# Designing a minibinder against Penicillium profilin

A tyrosine stands out on this face of Penicillium profilin, an actin-binding protein. It projects from a helix, with an isoleucine, a strand and several acidic residues nearby.

Target sequence: MSWQGWVDQTLVGSTKIDKAAIFSAAGDALLATSAGFNVQQGEVQCILRGFEDSIPLYSGGLYVAGEKLMVTKADDQSIFAEKGKEGVCVVRSSQSIVIAHYPETVQPREAASIVGQLANYLTSIGY

Starting minibinder, 87 residues: MEEILNELLKYLKENKGEGSLYDLVKKFAKKLKENRPEFKRVIVRIENNGEYIVLKMRRKDYDSDDEDDFPYIMRFRTKELLKYVNQ

Backbone model:
């Protein structure tokens, strides 16, 4: 399955993720994105720094596609952030960064399960 | 979460030398639980032989049957946390 196939079918097709994008592990290349989800290169670089040091994330928030979200959970593999009841789940695989937005009707752990399973699968096949 | 981070950093700076960094974060977590009624559990862990100190927080209204399911986690590299405290 292609990068765009994972975005469109596995993420958005789950009906729990309404917007998604996948970047290279270094954050320097967009591999796929759903229509209208404009995650910026600089935002991905902030995500990468946040995997190494979460303090700036909690003090300054996380920007995704121009929207500021309040970070609720961060470690070296994942970052979660919210704006009201909707939010963003970011999970890295060995060769990619998966960024998924979920609407207010979706629980964060539903999104986490879908994105985490994809990230684990990607790593298992070398990505 | 910014407010909690700022309170933690202030507490660590004001109390440095009163114990290990891990001990101080544990004392902060206890105070946070006592002072913030919205929290059901606030715990602290060390990871990777002290390379990380992890503050985990769970609110009373979080719907999960797993007692170890924490929606709010601040994971600090110990050396970066020390750097901020010693500024």
């Amino acid at each position: 399955m292609s990068w765009q196939g994972w975005v469109d079918q596995t993420l958005v097709g789950s009906t729990k993720i309404d917007k998604a994008a996948i970047f290279s592990a270094a954050g320097d290349a967009l591999l796929a994105t759903s229509a209208g989800f404009n995650v910026q290169q600089g935002e991905v670089q902030c995500i990468l720094r946040g995997f190494e040091d979460s303090i700036p994330l909690y003090s300054g928030g996380l920007y995704v596609a121009g929207e500021k979200l309040m970070v609720t959970k961060a470690d070296d593999q994942s970052i979660f952030a919210e704006k009201g009841k909707e939010g963003v789940c970011v999970v890295r695989s060995s060769q990619s960064i998966v960024i998924a937005h979920y609407p207010e009707t979706v629980q964060p752990r539903e999104a986490a399960s879908i994105v985490g399973q994809l990230a684990n699968y990607l790593t298992s096949i070398g990505y | 979460m910014e407010e909690i981070l700022n309170e933690l950093l202030k507490y660590l700076k004001e109390n440095k030398g009163e114990g290990s960094l891990y001990d101080l974060v544990k004392k902060f977590a206890k105070k946070l639980k006592e002072n913030r009624p919205e929290f059901k559990r606030v715990i602290v862990r060390i990871e990777n032989n002290g390379e990380y100190i992890v503050l985990k927080m769970r609110r009373k209204d979080y719907d999960s049957d797993d007692e170890d399911d924490f929606p709010y986690i601040m994971r600090f590299r110990t050396k970066e946390l020390l750097k901020y405290v010693n500024q």

At the start, the binder's third strand pairs with the target through a backbone hydrogen bond between binder I73 and target T72. Binder M1, L5 and M74 surround the tyrosine, target Y58.

All structures and outcomes here come from computed models and their scoring, with nothing measured in a laboratory. Each step applies its swaps to the running best, initially the starting binder.

## Step 1

Q: What follows from E2→Y + Y62→L, in the binder's first helix and a loop?

A: Predicted binding is reduced. Previously E2 rested against target S59 and Y62 grazed target R109. The variant cannot be placed reliably, so its contacts offer no explanation, and the starting design stays.

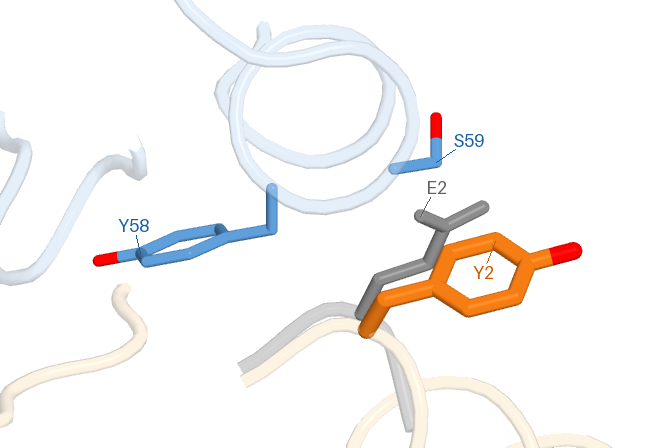
Binder E2→Y near target Y58 and S59, with the old side chain gray, the new one orange and target residues blue. Throughout, dashed lines are the polar contacts of just the one model drawn; the text counts only contacts that most of the models share.

## Step 2

Q: How does M74→L + E80→N, in the third strand and third helix, fare?

A: It is predicted to bind far more tightly and becomes the running best. E80 held a negative charge close to target D53, whereas neutral N80 lies against D53 and hydrogen-bonds to the backbone of target E52. L74 keeps methionine's contact with target Y58, which gains packing from binder F76 and a backbone hydrogen bond from binder R75. Relief of repulsion is a plausible cause, though either swap could contribute.

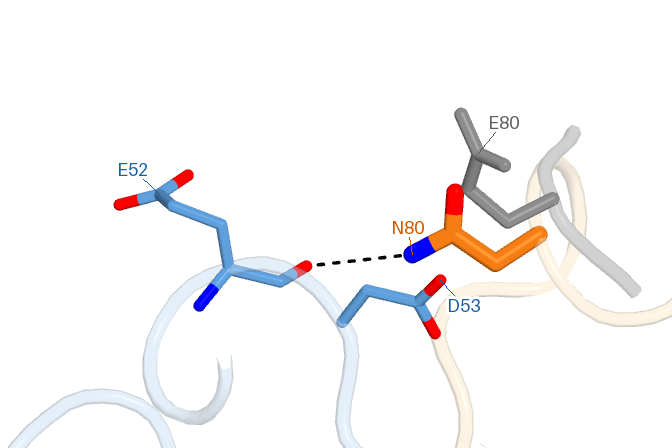
Binder E80→N beside target E52 and D53.

## Step 3

Q: What does Y52→W do in the second strand?

A: The swap is expected to reduce affinity sharply and is dropped. Y52 only brushed target D76, and W52 finds no lasting partner. Binder Y62 also loses a hydrogen bond to target R109, suggesting that the larger ring disturbs contacts beyond its own.

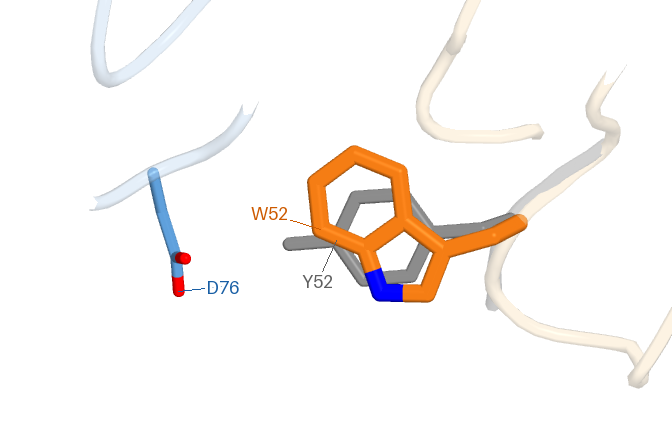
Binder Y52→W near target D76.

## Step 4

Q: What comes of L5→Q + D63→Y, in the first helix and a loop?

A: The pair is far inferior by the score and is discarded. L5 nestled among target I55, Y58 and S59, while D63 made a backbone hydrogen bond to target R109. Polar glutamine may suit that largely greasy patch poorly, but no dependable complex emerges and the swaps cannot be separated.

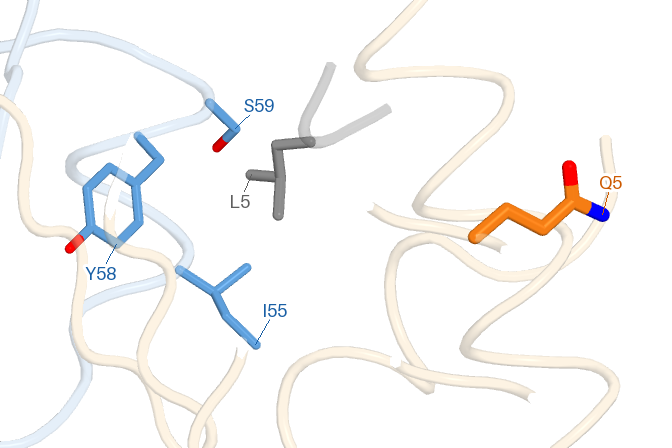
Binder L5→Q, overlaid on the earlier design's pose, with target I55, Y58 and S59.

## Step 5

Q: What if the third strand and third helix take aromatic rings, L74→F + L81→Y?

A: Predicted binding is greatly reduced, so both leucines stay. L74 lay against target Y58, and L81 lightly touched target I55. The rings may be too bulky, although the variant's placement is too uncertain to show this.

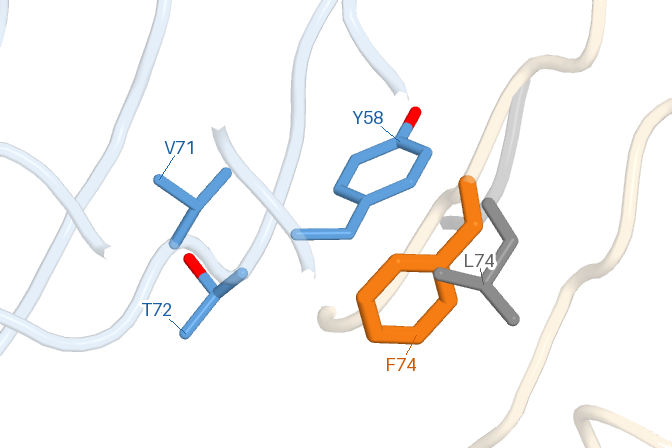
Binder L74→F with target Y58, V71 and T72.

## Step 6

Q: And if those positions take positive charges, L74→K + L81→K?

A: This variant is predicted to bind far more weakly and is set aside. Lysines replace the leucines beside target Y58 and I55, and no trustworthy arrangement results. Together with step 5, this suggests that at least one position prefers a medium-sized, nonpolar side chain.

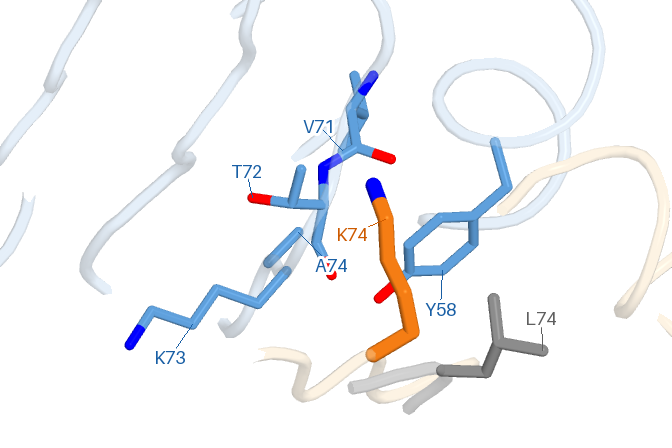
Binder L74→K, overlaid on the earlier design's pose, with target Y58 and V71 through A74.

## Step 7

Q: How do two loop swaps, M1→E + Y62→H, compare with the running best?

A: They are predicted to diminish binding greatly, and neither is kept. M1 covered target M70 and T72, and Y62 hydrogen-bonded to target R109. Glutamate could spoil the nonpolar packing and histidine could miss the bond, but the model settles on no clear complex.

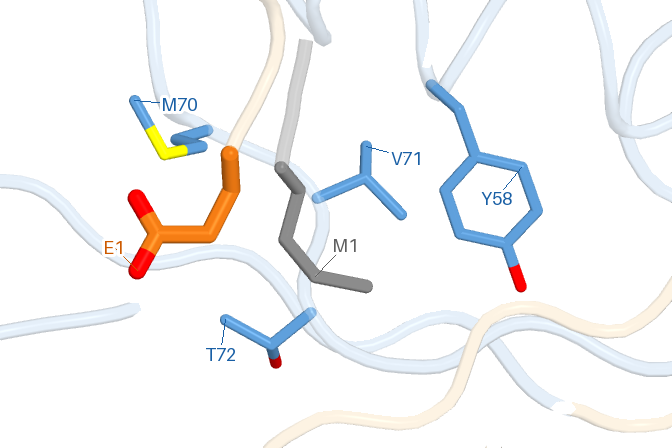
Binder M1→E with target Y58, M70, V71 and T72.

## Step 8

Q: What is the effect of F76→I in the third strand?

A: Predicted binding is improved, and I76 joins the running best. Phenylalanine touched both target I55 and Y58, while isoleucine touches only I55. The contacts alone do not explain the gain; perhaps the smaller, branched side chain fits more comfortably.

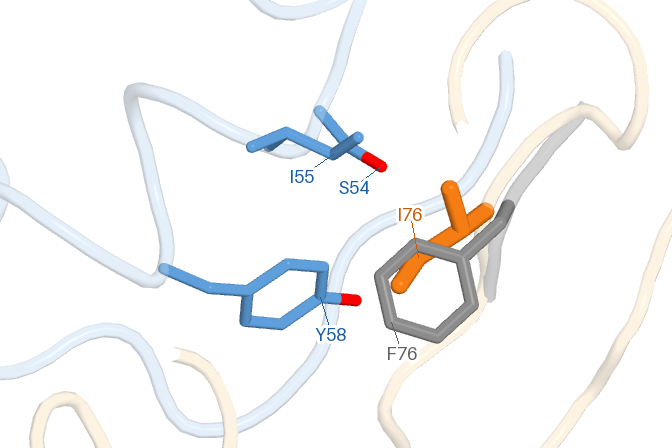
Binder F76→I with target S54, I55 and Y58.

## Step 9

Q: Where does L9→Y + R75→M, in the first helix and third strand, lead?

A: Affinity is expected to fall steeply, so the running best stands. L9 skimmed target I55. R75 made backbone hydrogen bonds to target S54 and Y58, leaned on D75 and formed a salt bridge with D76. Methionine cannot supply that bridge, a plausible cost, but the variant has no reliable placement and the new tyrosine may share the blame.

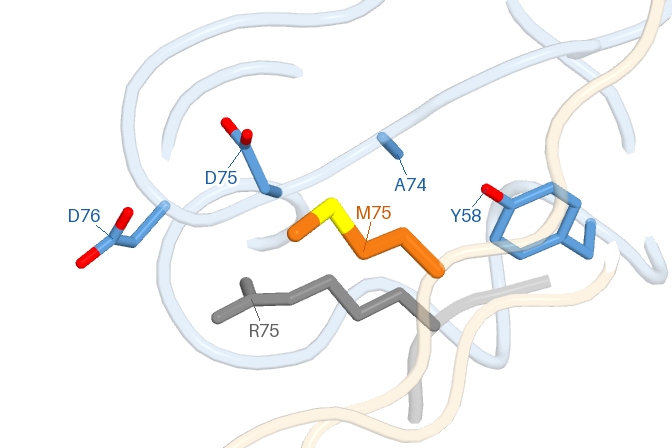
Binder R75→M with target Y58, A74, D75 and D76.

## Step 10

Q: What happens with E2→T + Y84→F, in the first and third helices?

A: By the score, the pair is far inferior, and it is dropped. E2 rested on target S59 and formed a salt bridge with target K68, while Y84 scarcely reached target I55. Losing the charge pair may matter, though the swaps come together and the new contacts are uncertain.

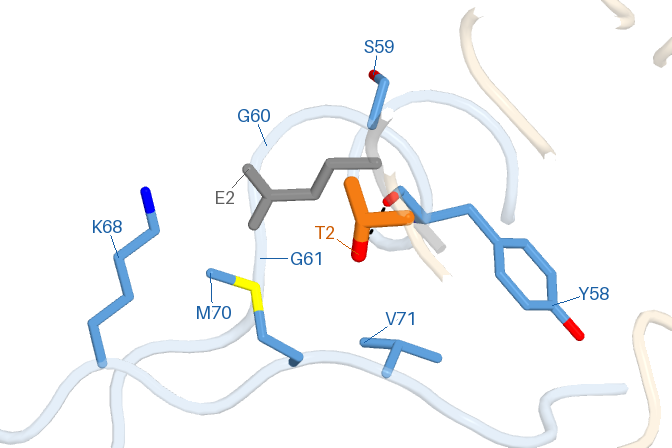
Binder E2→T with nearby target residues, including Y58, S59 and K68.

## Step 11

Q: How does P71→N + Y84→R, in the third strand and third helix, turn out?

A: The pair is predicted to boost binding and is carried forward. N71, like the proline, only brushes target T72 and K73. R84 sits against target I55, which tyrosine merely grazed, and forms a salt bridge with target D53. Arginine's hydrocarbon stem and charged tip seem suited to this mixed surface, although N71 may also help.

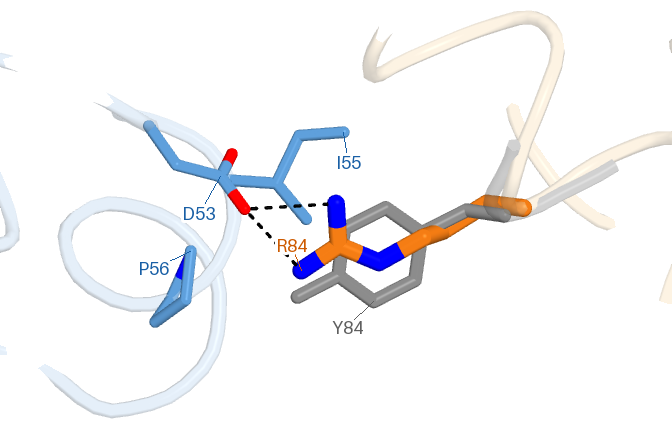
Binder Y84→R with target D53, I55 and P56.

## Step 12

Q: What does removing a hydroxyl from the third strand, Y72→F, do?

A: The design is predicted to bind more weakly, so Y72 stays. Both rings lie against target M70 and T72, but binder M1 loses its contact with T72. The hydroxyl may help organize this corner indirectly.

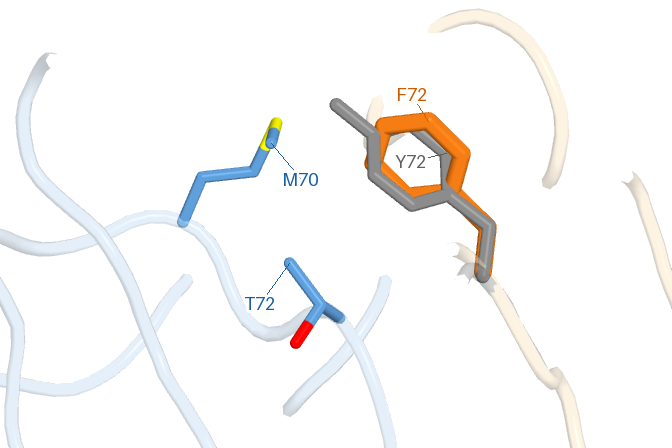
Binder Y72→F with target M70 and T72.

## Step 13

Q: What results from Y52→W + R77→K, in the second and third strands?

A: Predicted binding is much reduced, and neither swap is retained. In the running best, Y52 hydrogen-bonds to target D76, while R77 forms a salt bridge with D76 and a hydrogen bond to the backbone of target E52. W52 merely rests on D76, and K77 pairs with the charge of E52 instead. Binder R75 also loses its bridge to D76, and binder N80 its hydrogen bond to target D53. Together, the swaps appear to unravel a polar network.

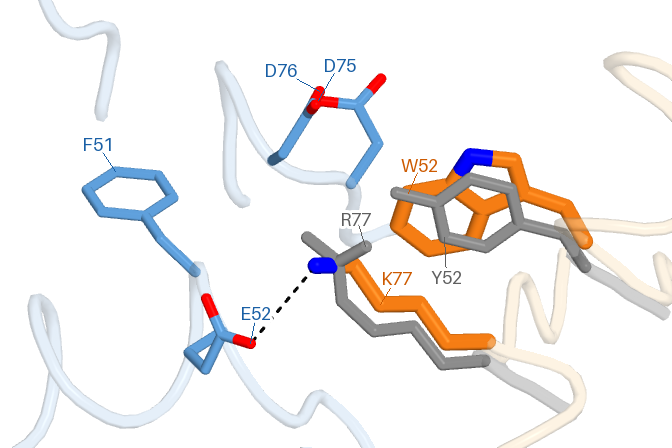
Binder Y52→W + R77→K with target F51, E52, D75 and D76.

## Step 14

Q: What about E51→K + I73→V, in the same two strands?

A: Predicted binding is essentially unchanged, and the running best stays. Binder position 51 has no stable target contact with either charge. V73 preserves isoleucine's backbone hydrogen bonds to target Y58 and T72 and its packing against target K73. Binder R77 gains packing and a salt bridge with target E52, without evident benefit.

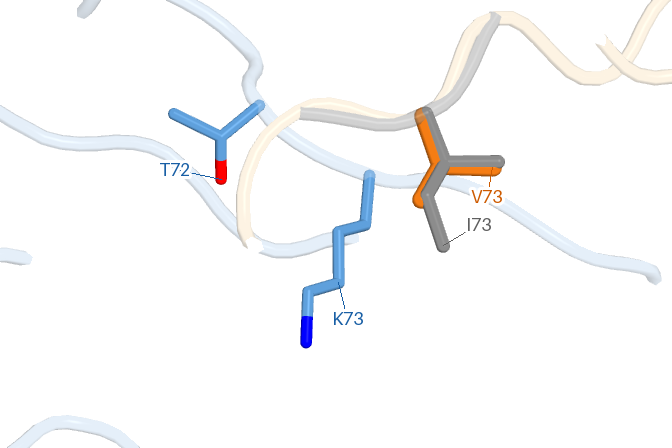
Binder I73→V with target T72 and K73.

## Step 15

Q: How does the combination Y52→W + I73→V perform?

A: It is expected to reduce affinity and is not adopted. V73 again preserves isoleucine's contacts, but W52 trades the hydrogen bond to target D76 for simple packing, and binder R75 loses its salt bridge there. Given step 3, tryptophan is the likelier cause.

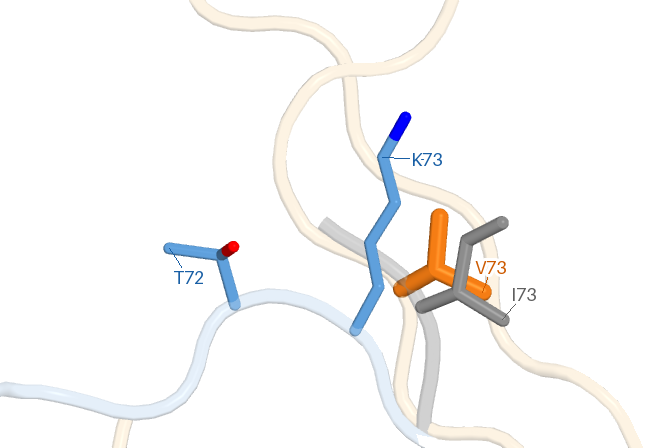
Binder I73→V beside target T72 and K73.

## Step 16

Q: What does K40→E + I73→V, in the first and third strands, bring?

A: The variant is about level by the score, leaving the running best in place. Neither K40 nor E40 steadily engages the target, and V73 retains the contacts with target Y58, T72 and K73. Valine is probably tolerated because this position works largely through its backbone.

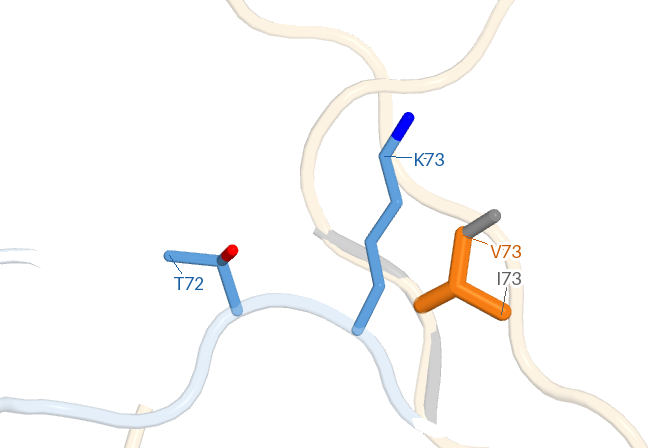
Binder I73→V near target T72 and K73.

## The resulting design

The overall best comes from step 11 and carries M74→L + E80→N + F76→I + P71→N + Y84→R. It is predicted to bind far more tightly than the start, and its interface is modelled with confidence.

Final sequence: MEEILNELLKYLKENKGEGSLYDLVKKFAKKLKENRPEFKRVIVRIENNGEYIVLKMRRKDYDSDDEDDFNYILRIRTKNLLKRVNQ

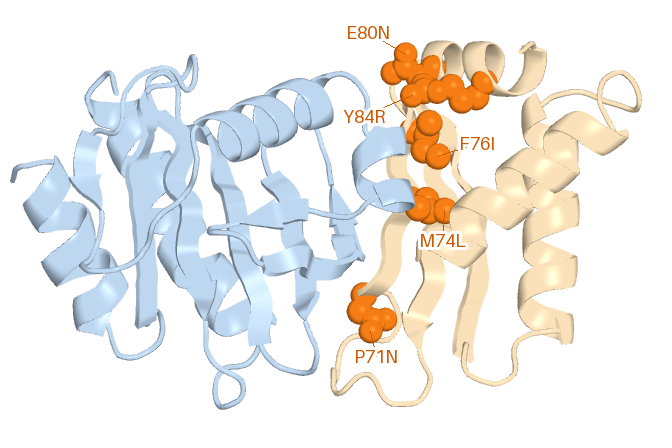
The whole final complex, with the target pale blue, the binder pale orange and side chains that differ from the start as orange spheres.

## What this target wants

The predictions favor a binder strand paired with target T72, using isoleucine or valine at binder position 73. Around target I55, Y58 and M70, they favor nonpolar packing from binder M1, L5, L74 and I76, with tyrosine preferred to phenylalanine at 72.

Along the target's acidic residues E52, D53 and D76, they favor arginines at binder positions 75, 77 and 84, a neutral amide at 80 and tyrosine at 52. Binder E2 complements target K68.

They disfavor tryptophan at binder position 52 most clearly. Paired swaps suggest, less firmly, avoiding an acid beside target D53, the removal of salt bridges, and charged, polar or bulky replacements for the aliphatic side chains around target I55 and Y58.